# Mutating a nanobody against a Klebsiella pneumoniae methyl-accepting chemotaxis protein

Target sequence: AQQSLDSFARLEELMDASLAQQAGDPQALQRSRAVADLHQQLLMVRYQVRGYVFERSDKAEQAAFAAFDALRQAATALRGQLPGEADAALEQAMGSLQGYRGGIEQFRAGVIRTRQAQQAMQSSTQD

Starting nanobody, numbered sequentially along the chain: QVQLQESGGGLVQAGGSLRLSCAASGITIRDNDLAWYRQTPGKQRERIAIISSGGRTRYVDSVKGRFTISRDDAKNTMYLQMNSLIPEDTAVYYCNLIEFPVGRIEEFWGRGTQVTVSS

The predicted pose of the binder on its target:
């Protein structure tokens, strides 16, 4: 489903509402920008995953998982720094990311199985 | 609900041509990647061509220069032009649509169309 995007969109809404109530607070603005950056990184993960599905190369695989790791690290660094319910929303978004990574890992397993089956098929046809 | 319908398969003599179509309903193809797979009995289904939403294409070596994948986003339809057919191209051909919602990868498949190439 669209749980990861919905979770980050909700997080952005909470941060925007907090910023509107705390106008002029530089730390509130900085936190809101950090959350927007996380959302952009999530869209970059989607882009890299799409590239991996298209290419199925080791390089594209590494790029997709590296983007995931960078996003997870950025989200982890922000935990405990957000006001009100925004930190809980971040925790929920991070849970959704874990599910997404699991789905990509299942896709990778399929790529590996297909590669192995093609290698076995090539050996069989030479007989 | 998403449905993919292949058409254009059939019996053809070696050296001949066929054009396969894959019409999508329940989803627009415009933003999605599309692929053709084929499968012979007892073998794994193999991706033989893919076309991205931006129009980039990739082919396996066995069909390069003979097959052309294309898309018509306005008609919500993908095509596979198959030229210079050989008996080894005999297979069930499947349409595949790949959607990338944030949080997962979604694949949709057609029911397949038989292509038989006689010598």
């Amino acid at each position: 489903a669209q749980q990861s995007l919905d979770s980050f969109a909700r997080l952005e809404e909470l941060m925007d509402a907090s910023l509107a109530q705390q106008a002029g607070d530089p730390q509130a603005l900085q936190r809101s920008r950090a959350v927007a950056d996380l959302h952009q990184q999530l869209l970059m993960v989607r882009y890299q995953v799409r590239g991996y599905v298209f290419e199925r190369s080791d390089k594209a695989e590494q790029a997709a998982f590296a983007a995931f790791d960078a996003l997870r690290q950025a989200a982890t660094a922000l935990r405990g720094q957000l006001p009100g319910e925004a930190d809980a929303a971040l925790e929920q978004a991070m849970g959704s990311l874990q599910g997404y990574r699991g789905g990509i890992e299942q896709f990778r397993a399929g790529v590996i199985r297909t590669r192995q089956a093609q290698q076995a098929m090539q050996s069989s046809t030479q007989d | 609900q998403v449905q993919l319908q292949e058409s254009g398969g059939g019996l053809v003599q070696a050296g001949g041509s066929l054009r396969l179509s894959c019409a999508a309903s329940g989803i627009t193809i415009r933003d999605n990647d599309l692929a053709w797979y084929r499968q012979t009995p007892g073998k794994q289904r193999e991706r033989i061509a893919i076309i991205s939403s931006g129009g980039r294409t990739r082919y396996v070596d066995s069909v390069k220069g003979r097959f052309t994948i294309s898309r018509d986003d306005a008609k919500n339809t993908m095509y596979l032009q198959m030229n210079s057919l050989i008996p080894e191209d005999t297979a069930v051909y499947y349409c595949n649509l790949i959607e990338f919602p944030v949080g997962r990868i979604e694949e949709f498949w057609g029911r397949g169309t038989q292509v038989t190439v006689s010598s």

All structures and binding outcomes here are computed predictions, with no experimental measurements behind them.

## Step 1: R to Y at position 58, R to M at position 104

The nanobody's R58 (CDR2) packs against target F54 and pairs with target E55, while its R104 (CDR3) rests on target A1. Could you tell me whether these mutations are likely to hurt the interaction?

Yes, predicted binding falls sharply, so the starting sequence remains the working design. The variant cannot be placed reliably, leaving the cause unclear.

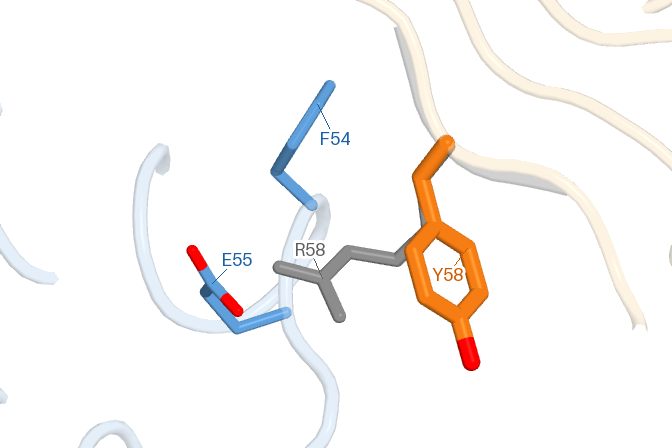
R to Y at position 58, overlaid on the earlier pose, with the old side chain gray, the new one orange, and target F54 and E55 blue. The close-ups each come from a single predicted structure, whose polar contacts are dashed; the text follows the consensus of the predictions, so the two can differ.

## Step 2: I to F at position 50, S to Q at 53, I to Y at 98, G to M at 103

Nanobody I50 and I98 lie against target F54 and V53, respectively. Nanobody S53 hydrogen-bonds to target R50, and nanobody G103 grazes the target. Is this variant worth pursuing?

No, it is predicted to bind worse. Its position is uncertain, and crowding by four larger side chains is only one possible explanation.

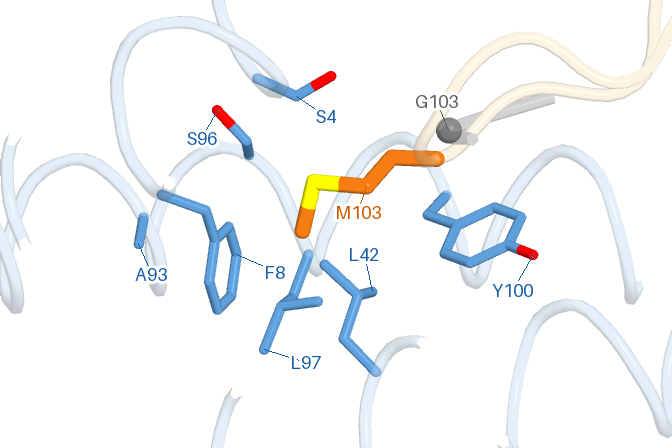
G to M at position 103, near target S4, L42 and Y100.

## Step 3: T to N at position 57

Nanobody T57, in CDR2, only brushes target F54. Should this mutation be avoided?

Yes, predicted binding drops, and no dependable pose emerges. So slight a contact explains little, though branched threonine may help support the local backbone.

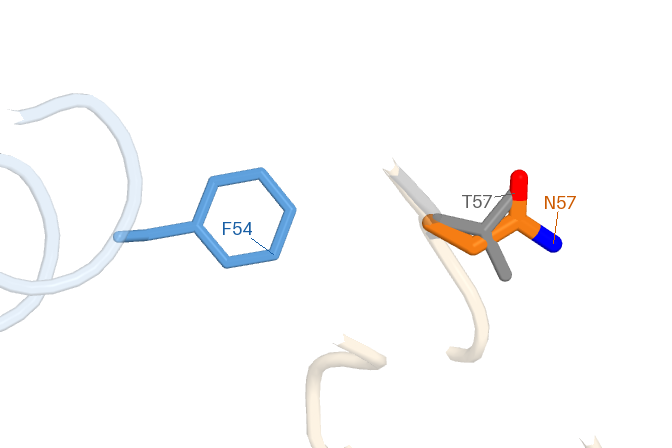
T to N at position 57, overlaid on the earlier pose beside target F54.

## Step 4: D to S at position 33, S to T at 53, R to K at 58, V to P at 102

Nanobody D33 (CDR1) and S53 bond to target R50, and nanobody R58 pairs with target E55. Nanobody V102 nestles against target S4, L5, L42 and R46. Can I order this variant without worrying about losing binding?

No, expect a large drop. The pose is unresolved. Proline could constrain CDR3, but its effect is not isolated.

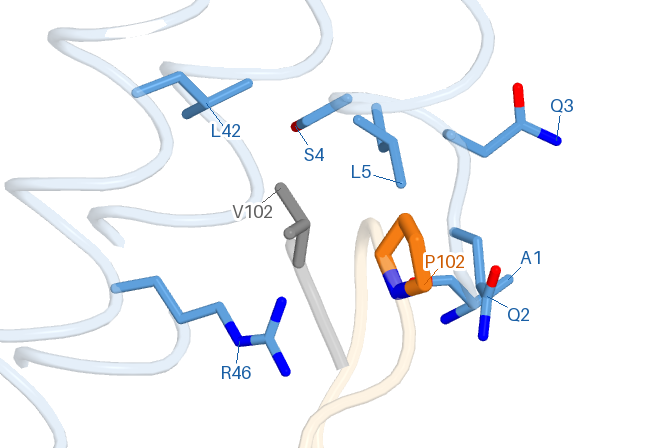
V to P at position 102, overlaid on the earlier pose near target L5, L42 and R46.

## Step 5: N to Q at position 32, S to E at 53, F to W at 100, R to F at 104

Nanobody N32 skims target R50, which nanobody S53 hydrogen-bonds. Nanobody F100 covers target R50 and V53, its backbone bonding to target R46, and nanobody R104 meets target A1. Does this set help, hurt or do neither?

It hurts predicted binding badly. Without a trustworthy pose, no single mutation can be blamed.

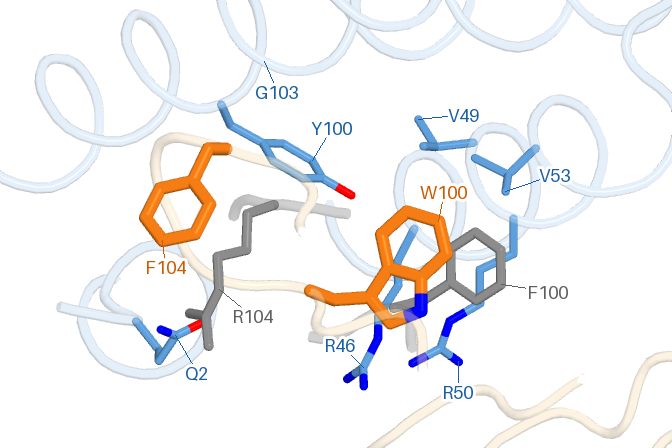
F to W at position 100 and R to F at 104, near target R46, R50 and V53.

## Step 6: R to K at position 56, V to G at 102, R to E at 104, E to Q at 107

Nanobody R56 contacts target F54 and E55. Nanobody V102 and R104 reach the target's N-terminal end, while E107 has no stable partner. Is this likely to hurt the interaction?

Yes, heavily, in the prediction. No clear pose results, though glycine would give up valine's packing.

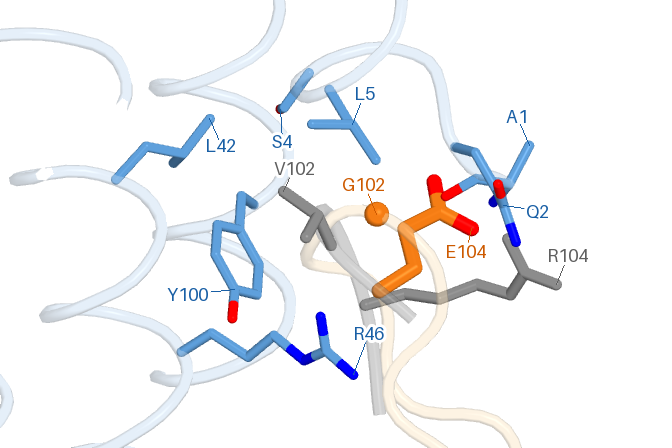
V to G at position 102 and R to E at 104, overlaid on the earlier pose near target A1, L5 and L42.

## Step 7: I to L at position 51, R to K at 56, F to T at 100, G to D at 103

Nanobody I51 and G103 make only glancing contacts. Nanobody R56 forms a salt bridge with target E55, and nanobody F100 covers target R50 and V53. Is this variant worth pursuing?

No, modelled binding is weaker. Nanobody T100 hydrogen-bonds to target R50, and nanobody D103 to the backbone of target Q3. Nanobody K56 keeps target F54 but loses the salt bridge, and L51 has no steady contact. The new bonds may not repay the lost bridge and aromatic packing.

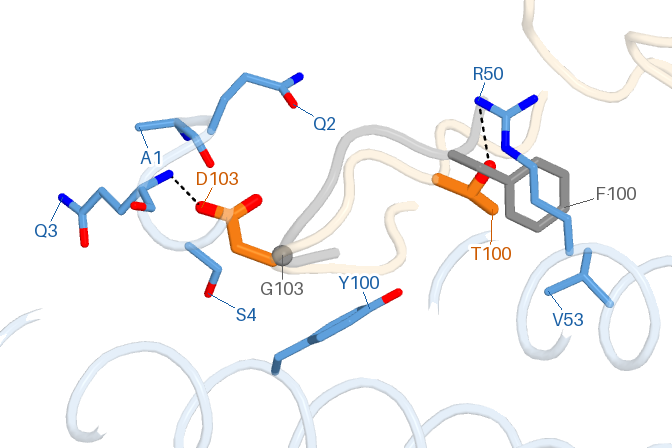
F to T at position 100 and G to D at 103, near target Q3, R50 and V53.

## Step 8: E to D at position 106

Nanobody E106, in CDR3, makes no lasting contact with the target. Should shortening it be avoided?

No, it boosts predicted binding, and the variant becomes the working design. Nanobody D106 has no steady partner either, and nanobody F100 loses its backbone bond to target R46. The contacts do not explain the gain, which might come from loop shape.

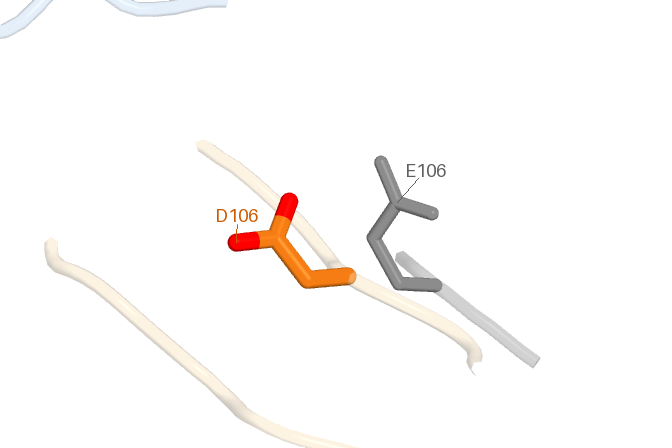
E to D at position 106, with no target residue close enough to draw.

## Step 9: S to M at position 52, V to W at 102

Nanobody S52 sits against target F54, and nanobody V102 now against target L5, L42, L43 and R46. Can I order this pair without losing binding?

No, predicted binding plunges. The placement is unreliable, and either bulkier side chain might overfill its site.

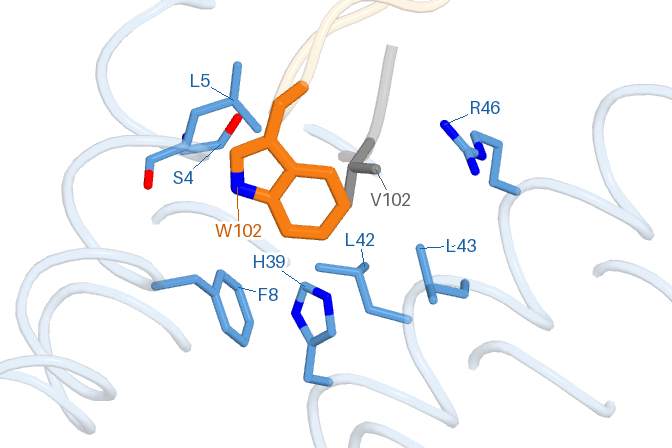
V to W at position 102, overlaid on the earlier pose near target L5, L42, L43 and R46.

## Step 10: D to V at position 31, R to E at 104

The backbone of nanobody D31 hydrogen-bonds to target R50, and nanobody R104 touches target A1. How would you rate this pair: helpful, harmful or neutral?

Very harmful to modelled binding. Both mutations alter charge, but no firm pose shows which matters.

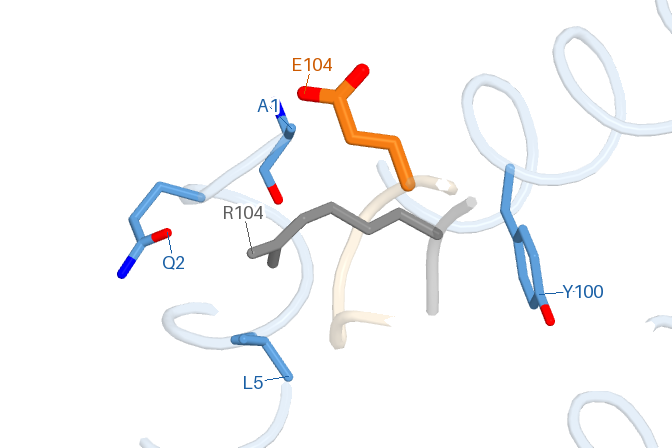
R to E at position 104, overlaid on the earlier pose near target A1 and Y100.

## Step 11: S to W at position 53, T to Y at 57, F to E at 100, I to L at 105

Nanobody S53 bonds to target R50, and nanobody T57 grazes target F54. Nanobody F100 spans target R46, V49, R50 and V53, while nanobody I105 meets target V49. Are these mutations likely to hurt the interaction?

Yes, the predicted loss is large. The pose is uncertain, but a charged glutamate plausibly suits the valines poorly.

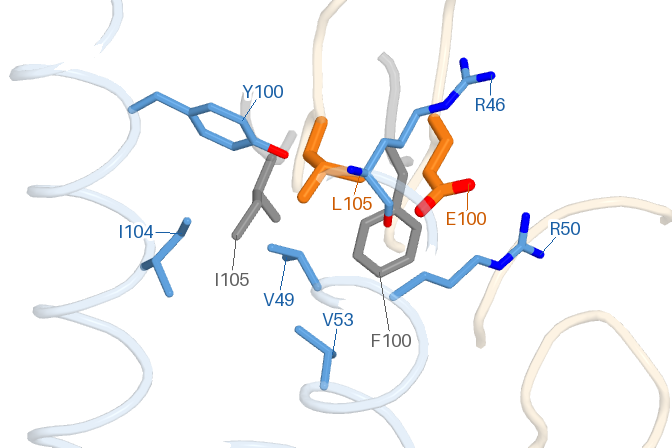
F to E at position 100 and I to L at 105, overlaid on the earlier pose near target V49, R50 and V53.

## Step 12: F to M at position 100, G to T at 103

Nanobody F100 lies across the helix bearing target V49 and V53, and nanobody G103 skims target S4, L42 and Y100. Is this variant worth pursuing?

No, it is expected to bind far worse. It finds no convincing pose. Flexible methionine may replace a flat ring poorly, though threonine could also contribute.

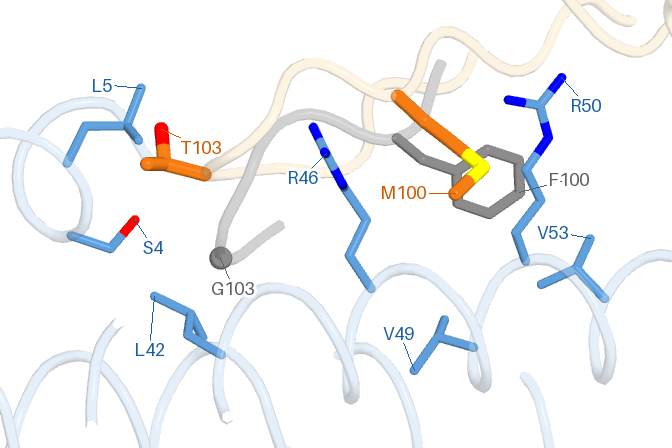
F to M at position 100 and G to T at 103, overlaid on the earlier pose near target L42, R50 and V53.

## Step 13: D to F at position 33, R to N at 58, G to E at 103, R to G at 104

Nanobody D33 and R58 form salt bridges with target R50 and E55, respectively. Nanobody G103 hardly reaches the target, and R104 touches target A1. Should this set be avoided?

No, predicted binding rises greatly, making this the working design. Nanobody F33 packs on target R50 and F54, and nanobody N58 keeps F54 contact. Nanobody E103 hydrogen-bonds to target S7 and lies against target D6, L42 and Y100, despite sharing D6's charge. Nanobody G104 just brushes target Y100.

The backbone of nanobody V102 gains a bond to target R46, while nanobody D31 and S53 lose theirs to target R50. New packing and hydrogen bonds may outweigh the lost salt bridges, but no mutation earns the credit alone.

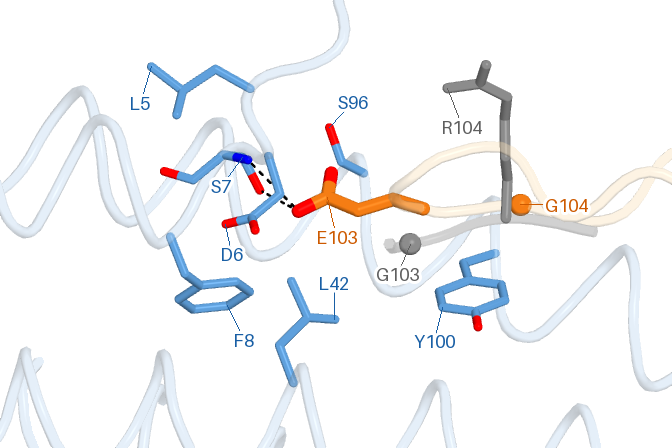
G to E at position 103 and R to G at 104, near target D6, S7, L42 and Y100.

## Step 14: R to K at position 56, F to L at 100, G to M at 104, E to Q at 107

Nanobody R56 contacts target F54 and E55, and nanobody F100 covers target V49, R50 and V53. Nanobody G104 and E107 graze target Y100 and F107, respectively. Can I order this without losing binding?

No, computed binding falls steeply. The pose is unsettled, though removing the aromatic ring or the arginine may again be costly.

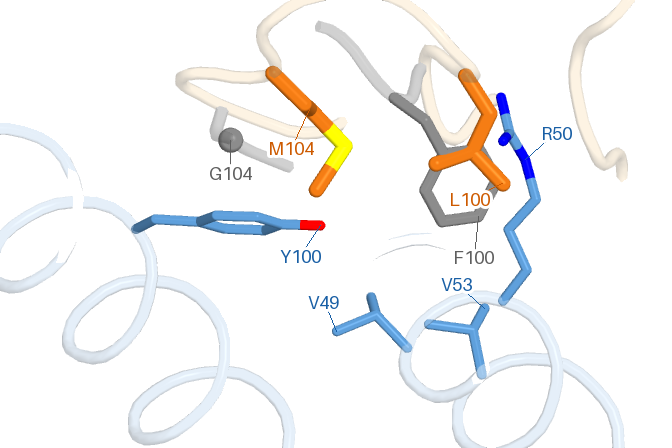
F to L at position 100 and G to M at 104, overlaid on the earlier pose near target V49, V53 and Y100.

## Step 15: P to L at position 101, V to Q at 102

Nanobody P101 skims target R46. Nanobody V102 rests on target D6 and bonds to R46 through its backbone. Does this pair help, hurt or do neither?

It helps predicted binding and is carried into the working design. Nanobody Q102 keeps those contacts, adding packing on target R46 and a hydrogen bond to the backbone of target S4. Nanobody L101 has no steady contact. Glutamine's long, polar side chain may suit this site, although removing proline could also matter.

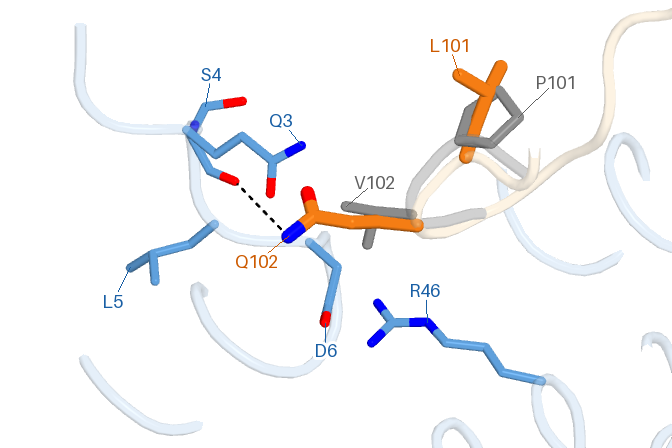
P to L at position 101 and V to Q at 102, near target S4, D6 and R46.

## Step 16: I to A at position 50, S to T at 52, I to F at 98, E to D at 103

Nanobody I50 and S52 contact target F54, nanobody I98 meets target V53, and nanobody E103 bonds to target S7. Is this likely to hurt the interaction?

Yes, predicted binding is much weaker, and the pose shifts. Nanobody A50 and T52 still touch target F54, and nanobody F98 adds target F107. Nanobody D103 bonds to target S4 instead of S7, and framework contacts with target V53 and M121 are lost. Shorter reach at 103 or extra bulk at 98 might cause the shift.

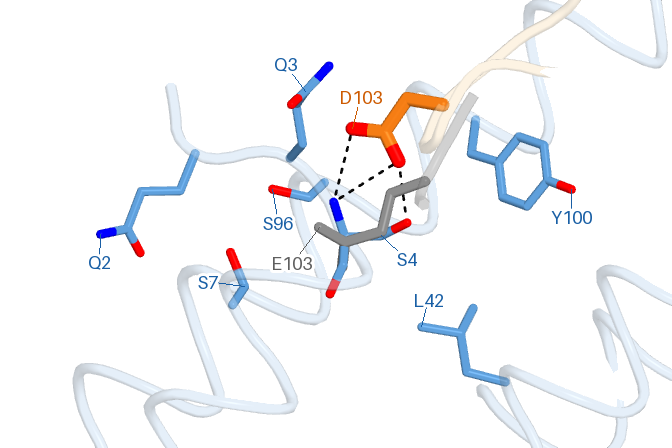
E to D at position 103, near target S4, S7 and Y100.

## What this target wants from a binder

The best design combines steps 8, 13 and 15 and is predicted to bind far better than the start: QVQLQESGGGLVQAGGSLRLSCAASGITIRDNFLAWYRQTPGKQRERIAIISSGGRTNYVDSVKGRFTISRDDAKNTMYLQMNSLIPEDTAVYYCNLIEFLQEGIDEFWGRGTQVTVSS

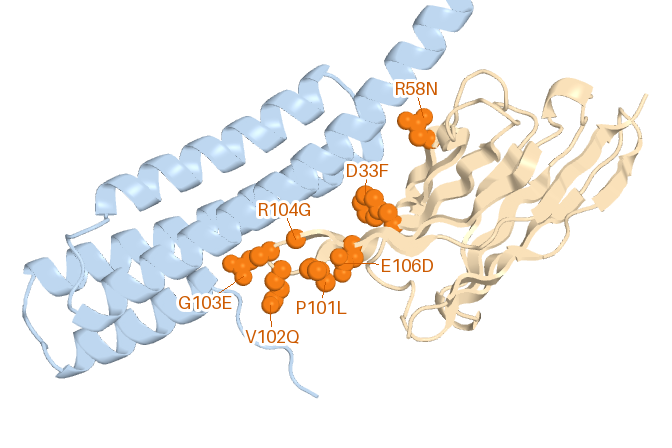
The final complex, with the target pale blue, the nanobody pale orange and side chains that differ from the start as orange spheres.

The predictions favor covering target R50, V53 and F54 with aromatic rings at nanobody positions 33 and 100, supported by isoleucines at 50 and 98 and by S52 and N58. Nanobody R56 supplies a salt bridge to target E55, and framework R47 bonds to the backbone of target V53 and F54.

In CDR3, they favor long polar side chains, Q102 and E103, reaching target S4 and S7, alongside glycine at 104 and aspartate at 106. The starting salt bridges from nanobody positions 33 and 58 appear dispensable.

They argue against replacing nanobody F100, R56 or T57, or enlarging residues 50, 52 and 53. Only the mutations at 57 and 106 were tested alone, so the other preferences are inferred from combinations.